A binder for this site on acyl-CoA thioesterase faces a mixed chemical problem. It must cover exposed hydrophobic side chains, satisfy the backbone of a β-strand, and accommodate the charged residues around both. All structures and binding outcomes here are computed, not measured.

Target sequence: MYEKDYEIRWVDLDPNGHMRHSAYLDYGAQIRLSALADGGLTMAAMAKHGVGPVLFKESIEYHREIRGGETIRVGTELTGMSSNGKHWRMRHVIKKADGEVAAVIEVQGAWLDLRARRIAPAPAEVQTVVAELPKAEDYQVFDSSRR

Starting binder, a 75-residue minibinder: SEEVEFEDFSDEDQQEIVLAMQRLRSQPPIDDLEEVARELYRLLAARMPGREVRVRPVEERVDGITRYTQVISIS

The predicted pose of the binder on its target:
């Protein structure tokens, strides 16, 4: 699993001093982009390829609250890639400093051709970066035309 | 009623869902799941006149943990 530590910011908190529900998802997005960037798919590289990852489904399990002043460990792993190169799936895991799981996020997304603003297969260079991400034990290649 | 997987939507409908999701994410964050559902509905309905669009938050228990998902229906 690709992981990084984050210190909680005051903007992340609700009036009770706990992390807002939407902030969990924001840390999920951050770890996803960081993992891609460390593999060579930076924001600049995505712009050069004319593509961006976009979500169409998110699910989240809230296990434990996170309070201001905590350091969290956020991890991500690839759970699927479609055979047609258009779709991807990832899991993000947010852990407290003691190693207890605070949240699990499942995401499903696509590649958007930024110029055409259409879902399209990612270029081969982009697919190579994604395919080299750490994979979950339940990783699968899926056929997006099945159902 | 049966839930439709995103991949089962037509390519055109997938496009509309993705564009609506991008618009939602460019707005200030919304913490209330019912409010998220209403705003996503508004964005989708505006893009898809004449289509029946529904968005609802779903809570599902999995091993004592509640999972939250937005479910989209277009007909």
């Amino acid at each position: 699993m690709y992981e990084k530590d984050y210190e909680i910011r005051w903007v992340d908190l609700d009036p009770n001093g706990h992390m807002r529900h939407s902030a969990y998802l924001d840390y999920g997005a951050q770890i996803r982009l960081s993992a891609l960037a460390d593999g060579g798919l930076t924001m600049a590289a995505m712009a050069k390829h004319g593509v961006g990852p976009v979500l169409f489904k998110e699910s989240i399990e809230y296990h434990r609250e996170i309070r201001g002043g905590e350091t969290i460990r956020v991890g991500t792993e690839l759970t699927g890639m479609s055979s047609n190169g258009k779709h991807w799936r990832m899991r993000h895991v947010i852990k407290k400093a003691d190693g207890e799981v605070a949240a699990v996020i499942e995401v499903q997304g696509a590649w958007l051709d930024l110029r055409a603003r259409r879902i399209a297969p990612a270029p081969a260079e982009v697919q190579t970066v994604v395919a080299e991400l750490p994979k979950a034990e339940d990783y699968q290649v899926f056929d997006s035309s099945r159902r | 009623s049966e839930e439709v997987e995103f991949e089962d939507f037509s390519d055109e409908d997938q496009q509309e869902i993705v564009l609506a999701m991008q618009r939602l994410r460019s707005q200030p964050p919304i913490d209330d799941l019912e409010e998220v559902a209403r705003e996503l509905y508004r964005l989708l309905a505006a893009r898809m006149p004449g289509r029946e669009v529904r968005v609802r938050p779903v809570e599902e228990r999995v091993d004592g943990i509640t999972r939250y998902t937005q479910v989209i229906s277009i007909s």

The binder's opening loop and first helix lie against target V54, F56, H87 and I119, while its second strand runs beside target residues 57 to 63. Each design is compared with the parent sequence, the best found up to that point.

## Design 1: S10P

Binder S10, just before the first helix, makes no steady target contact. We would expect the S10P variant to bind more weakly than the parent sequence. It has no reliably modelled pose. Serine often caps a helix, which proline cannot do in the same way, so the cost may lie in the binder's own structure.

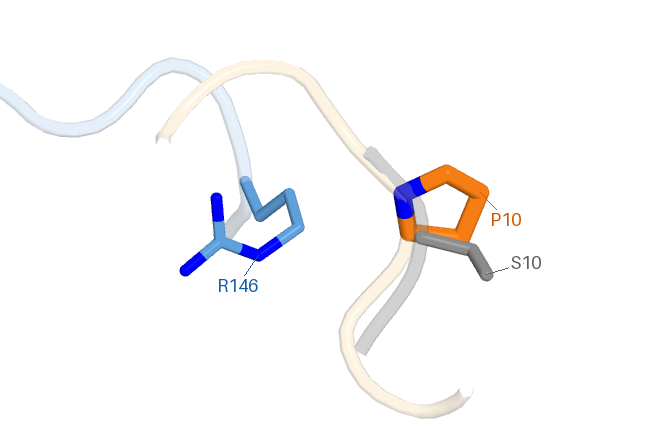
S10P near target R146, with the old side chain gray, the new one orange and target residues blue. Here and below, any dashes link polar atoms that lie close in one sampled model; the description keeps to bonds found in a majority of the models.

## Design 2: I30V

Binder loop residue I30 only grazes target S22. With I30V, the parent sequence is predicted to remain the better binder. The model settles on no clear placement, and so faint an original contact does little to explain the loss.

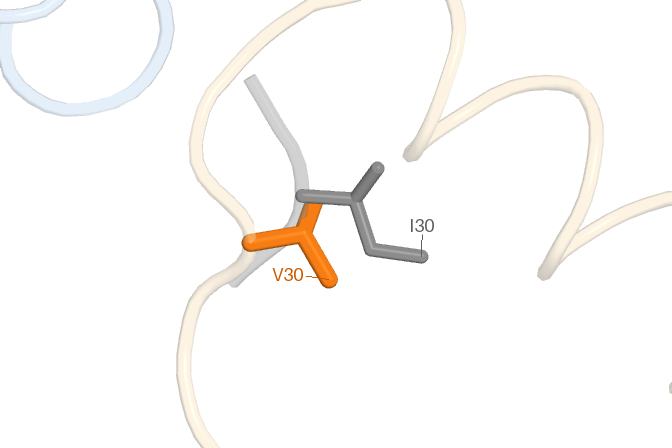
I30V, with no target residue close enough to be drawn.

## Design 3: E5T and E7L

In the opening loop, binder E5 has no steady partner, while E7 forms a salt bridge with target R89 and rests against S144. The prediction flags a possible affinity loss, with no dependable pose. Removing acids near an arginine may be costly, but the two edits cannot be separated here.

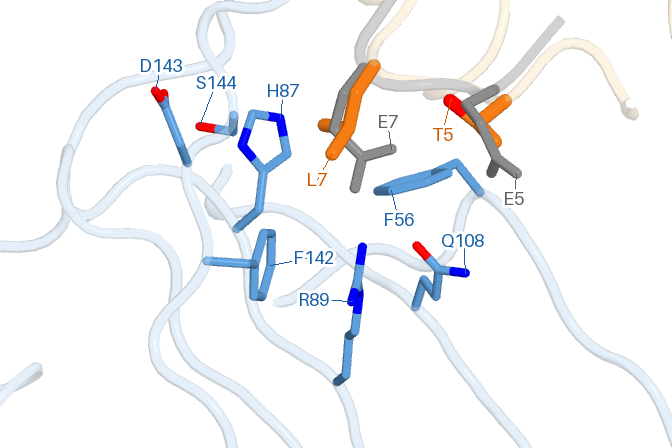
E5T and E7L with target F56, H87, R89 and S144.

## Design 4: D11E and Q15L

In the first helix, binder D11 forms a salt bridge with target K86. Q15 hydrogen-bonds to the backbone of target R117 and I119 and lies against R118. Together, D11E and Q15L are expected to raise affinity greatly, and both enter the parent sequence.

E11 has no steady contact, while L15 rests against target R117, whose aliphatic stem can suit leucine. Elsewhere, binder R25 meets target L25 and binder T69 bonds to the backbone of target E58, although binder Q14 and Q22 lose contacts. The gain may reflect a general reseating, and neither edit can claim it alone.

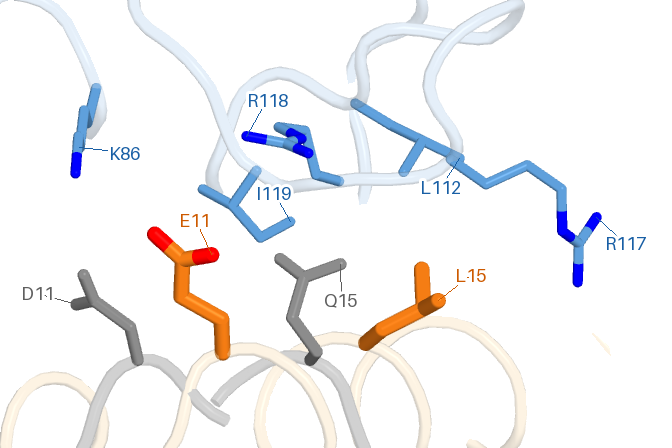
D11E and Q15L with target K86, R117, R118 and I119.

## Design 5: P29M

Binder loop residue P29 brushes target S22. For P29M, we would expect weaker binding than the parent's. Methionine reaches target R20, but that contact may not repay the loss of proline's restraint on the loop.

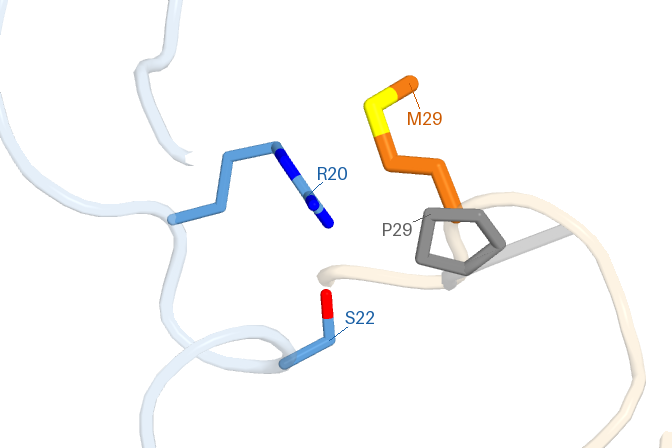
P29M with target R20 and S22.

## Design 6: Q14F

Binder Q14, in the first helix, now makes only glancing contact with target I119. Against Q14F, the parent is predicted to be much the better binder. No convincing pose emerges. A rigid ring may be too bulky here, and it cannot offer glutamine's hydrogen bonds.

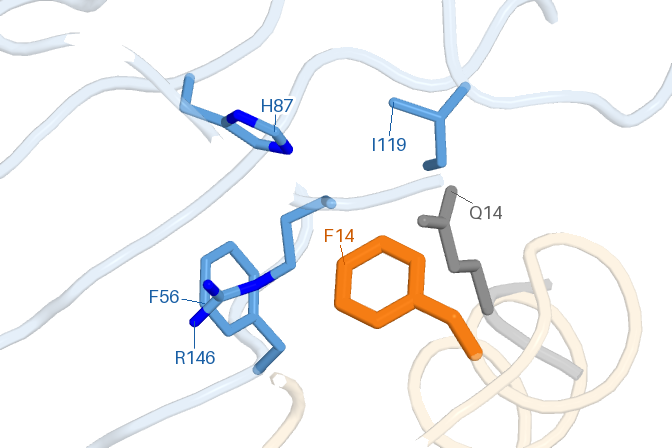
Q14F with target F56, H87, I119 and R146.

## Design 7: L15W

Binder L15 lies against target R117. The prediction for L15W warns of a possible large affinity loss. The complex cannot be modelled with confidence, perhaps because the indole is too large to fit where the helix meets the target.

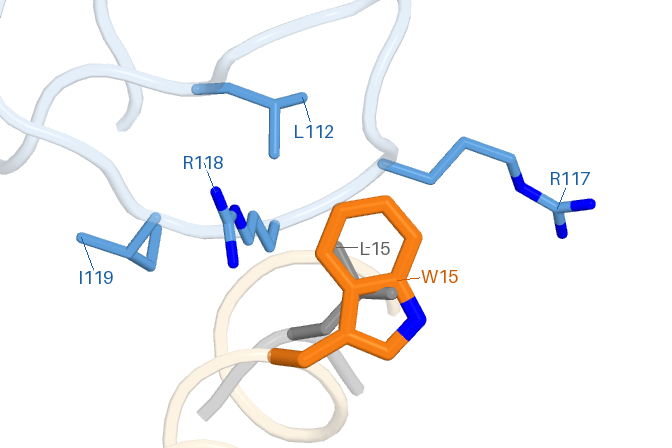
L15W with target L112, R117, R118 and I119.

## Design 8: E7L

In the current parent, binder E7 touches target H87 and S144. E7L alone is expected to lower affinity sharply, and it yields no trustworthy pose. This parent has no steady salt bridge from E7 to target R89, so the likelier cause is that leucine suits these polar surroundings poorly.

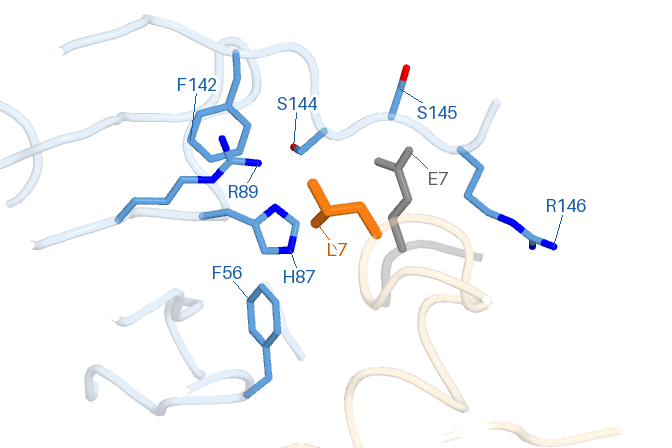
E7L with target H87, R89, S144 and R146.

## Design 9: I65K

Binder I65, on the second strand, sits against target E61 and H63. We would expect I65K to bind on par with the parent, which is retained. Lysine keeps the H63 contact but forms no salt bridge with E61, suggesting an exposed position where a positive charge earns little.

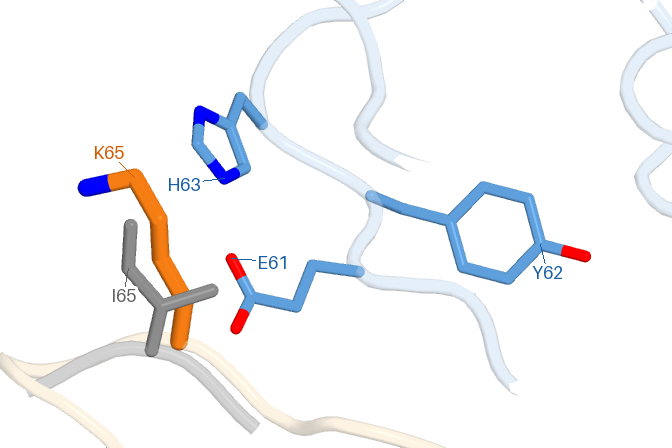
I65K with target E61, Y62 and H63.

## Design 10: L15N and Y68F

Binder L15 contacts target R117, while Y68, on the second strand, pairs its backbone with target I60 and leans on Y62. With L15N and Y68F, the parent is predicted to be matched, and it stays in place.

F68 preserves both interactions. N15 meets target R118 and bonds to the backbone of I119, while binder L19 takes up contact with target L112 and R117. Position 15 seems able to trade packing for hydrogen bonding, though the two edits could offset each other.

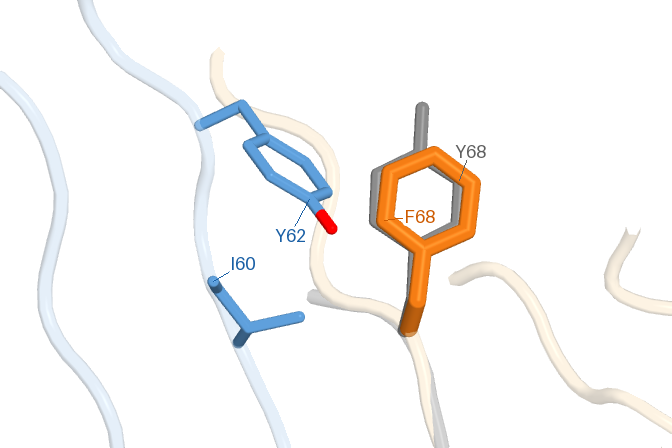
Y68F with target I60 and Y62.

## Design 11: Y68Q

Binder Y68, with its backbone pairing to target I60 and its contact with Y62, now becomes glutamine. The prediction signals a possible affinity gain, and Y68Q is carried forward.

Q68 keeps both interactions. Binder T66 adds backbone pairing with target Y62, and binder V18 reaches target L55, although binder R67 leaves target S59. A slimmer, polar side chain may let the strands pair further along their length.

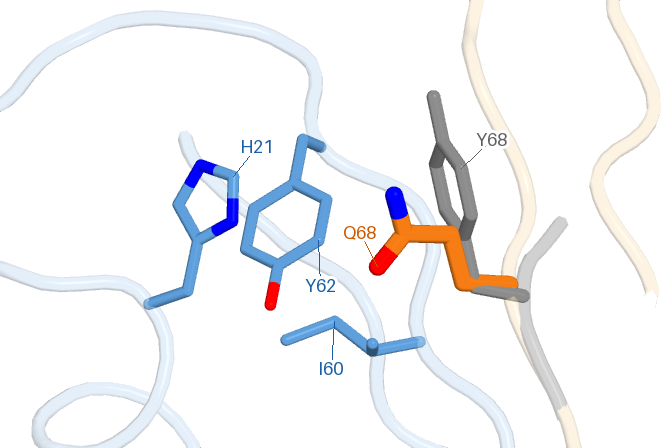
Y68Q with target H21, I60 and Y62.

## Design 12: F6P

Binder F6, in the opening loop, rests on target F56, H87 and I119. F6P is expected to raise affinity and joins the parent sequence.

Proline keeps F56 and H87 but gives up I119. Its neighbours gain: binder V4 reaches target F56, E5 forms a salt bridge with target R89, and E7 pairs its backbone with target R147. The small ring probably holds the loop in a shape that engages more of the surface.

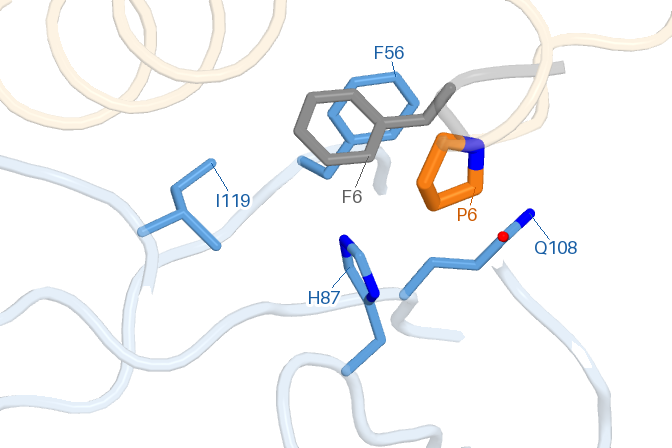
F6P with target F56, H87, Q108 and I119.

## Design 13: P6E and I65L

Binder P6 contacts target F56 and H87, and I65 contacts target E61 and H63. For P6E with I65L, we would expect far weaker binding. Both new residues keep those partners, but binder V4 loses target F56 and E5 loses target R89. A loosened loop is a plausible cause, although I65L is not tested separately.

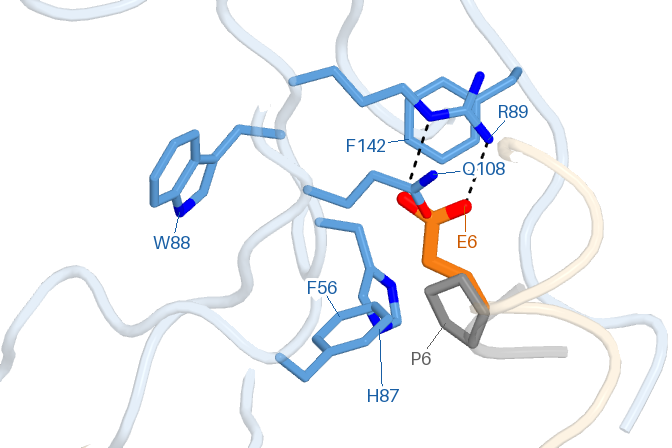
P6E with target F56, H87 and R89.

## Design 14: E7P

Binder E7 now touches target S144 and R147 and shares a backbone hydrogen bond with R147. If E7P is made, the parent is predicted to bind better. P7 keeps only S144, and binder V4 and P6 lose their hold on target F56, despite new contacts from the helix. Proline lacks an amide hydrogen and restricts the backbone, either of which could disturb the loop.

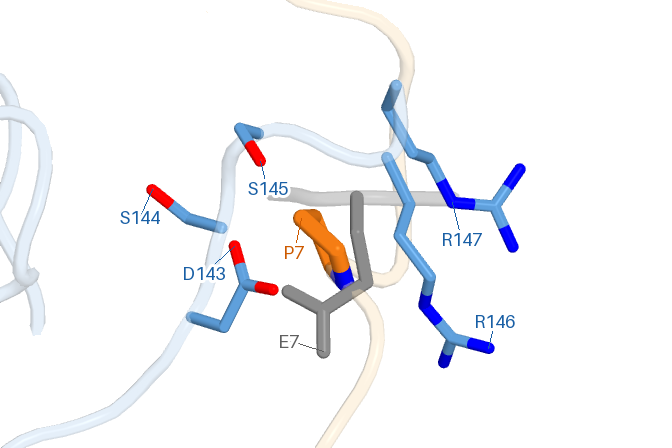
E7P with target S144, R146 and R147.

## Design 15: Q68M

Binder Q68 pairs with target I60 and touches Y62. The flag on Q68M is a possible loss of predicted affinity. Methionine keeps both interactions, while distant binder V4 loses target F56. Glutamine's polarity may matter as well as its shape, but the local contacts do not explain the difference.

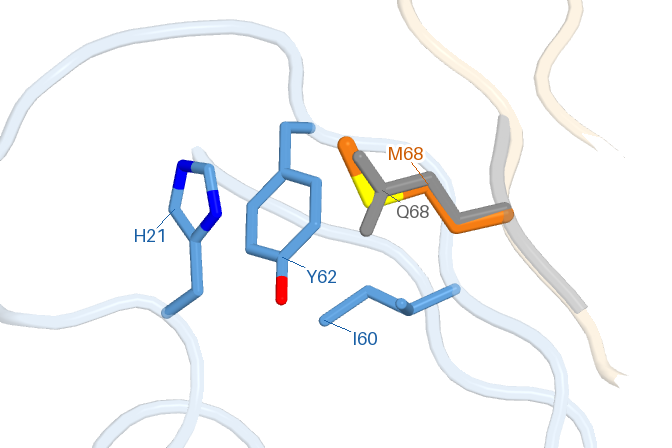
Q68M with target H21, I60 and Y62.

## Design 16: E2R

Binder E2, near the N-terminus, has no steady target partner. E2R is expected to leave affinity about the same and is not adopted. Arginine finds no partner either, so this position probably faces solvent. Binder V4 and Q14 each lose a contact without evident cost.

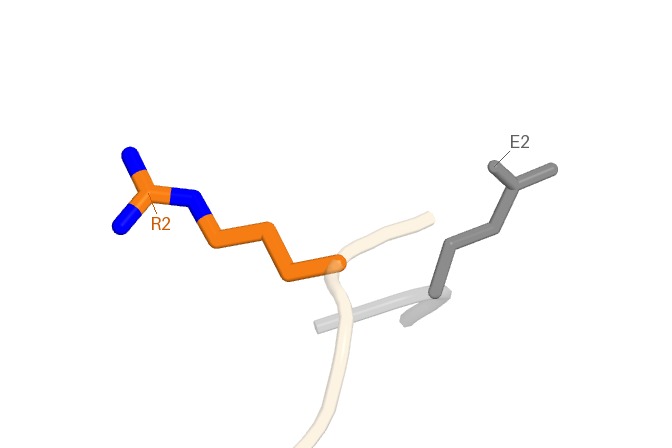
E2R, with no target residue near enough to be drawn.

## Design 17: L15F

Binder L15 still rests against target R117. We would expect L15F to bind far more weakly than the parent. The ring meets target L112 instead, and the binder's opening loop loses its contacts from V4 to target F56 and from E7 to target R147. As with tryptophan, aromatic bulk may displace the helix.

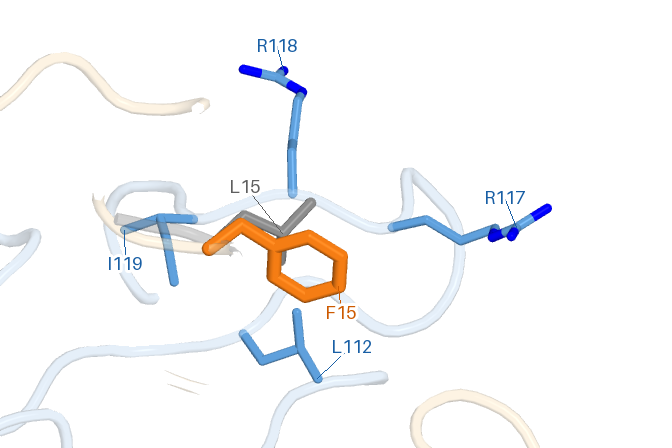
L15F with target L112, R117, R118 and I119.

## Design 18: V4L

Binder V4 lies against target F56 and K57. V4L is predicted to match the parent, which is kept. Leucine only skims those residues, suggesting that this peripheral contact contributes little.

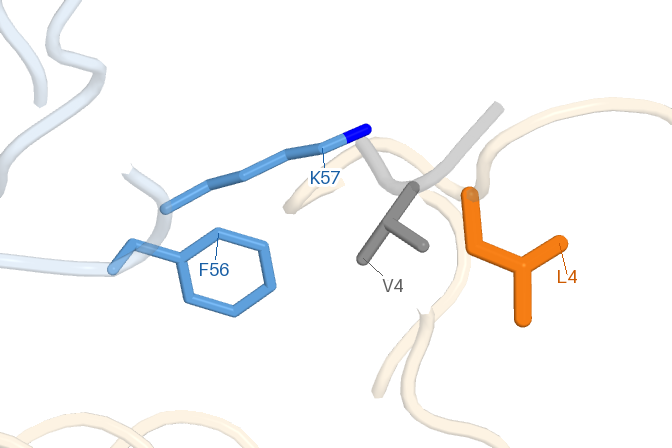
V4L with target F56 and K57.

## What the target favors

The best design carries F6P, D11E, Q15L and Y68Q. It has a confidently modelled interface and is predicted to bind far better than the starting binder.

Final sequence: SEEVEPEDFSEEDQLEIVLAMQRLRSQPPIDDLEEVARELYRLLAARMPGREVRVRPVEERVDGITRQTQVISIS

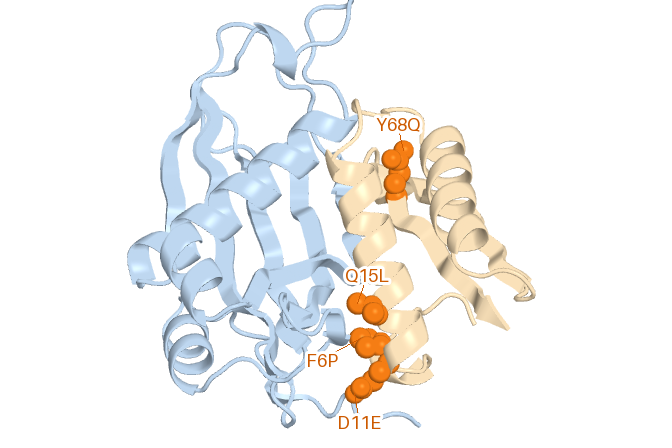
The final complex, with the target pale blue, the binder pale orange and side chains that differ from the start as orange spheres.

The predictions favor compact nonpolar packing around target F56, supplied by binder P6, F9, I17 and V18. Acids meet the basic rim in the final model: binder E5 pairs with target R89, E11 with R147's basic neighbour on the surface, K86, and D31 with R20. Binder R25 bridges target D26 and E58. The binder's second strand pairs through T66 and Q68 with the backbone of target Y62 and I60.

Among the side chains tried, the predictions prefer proline at binder position 6, glutamate at 7, and glutamine at 14 and 68. Position 15 takes a modest side chain, leucine or possibly asparagine, while 2, 4 and 65 show some latitude. The changes to avoid are aromatic rings at 14 or 15, leucine or proline at 7, and methionine at 68. Binder S10, P29 and I30 are also best left alone, despite how little target surface they touch.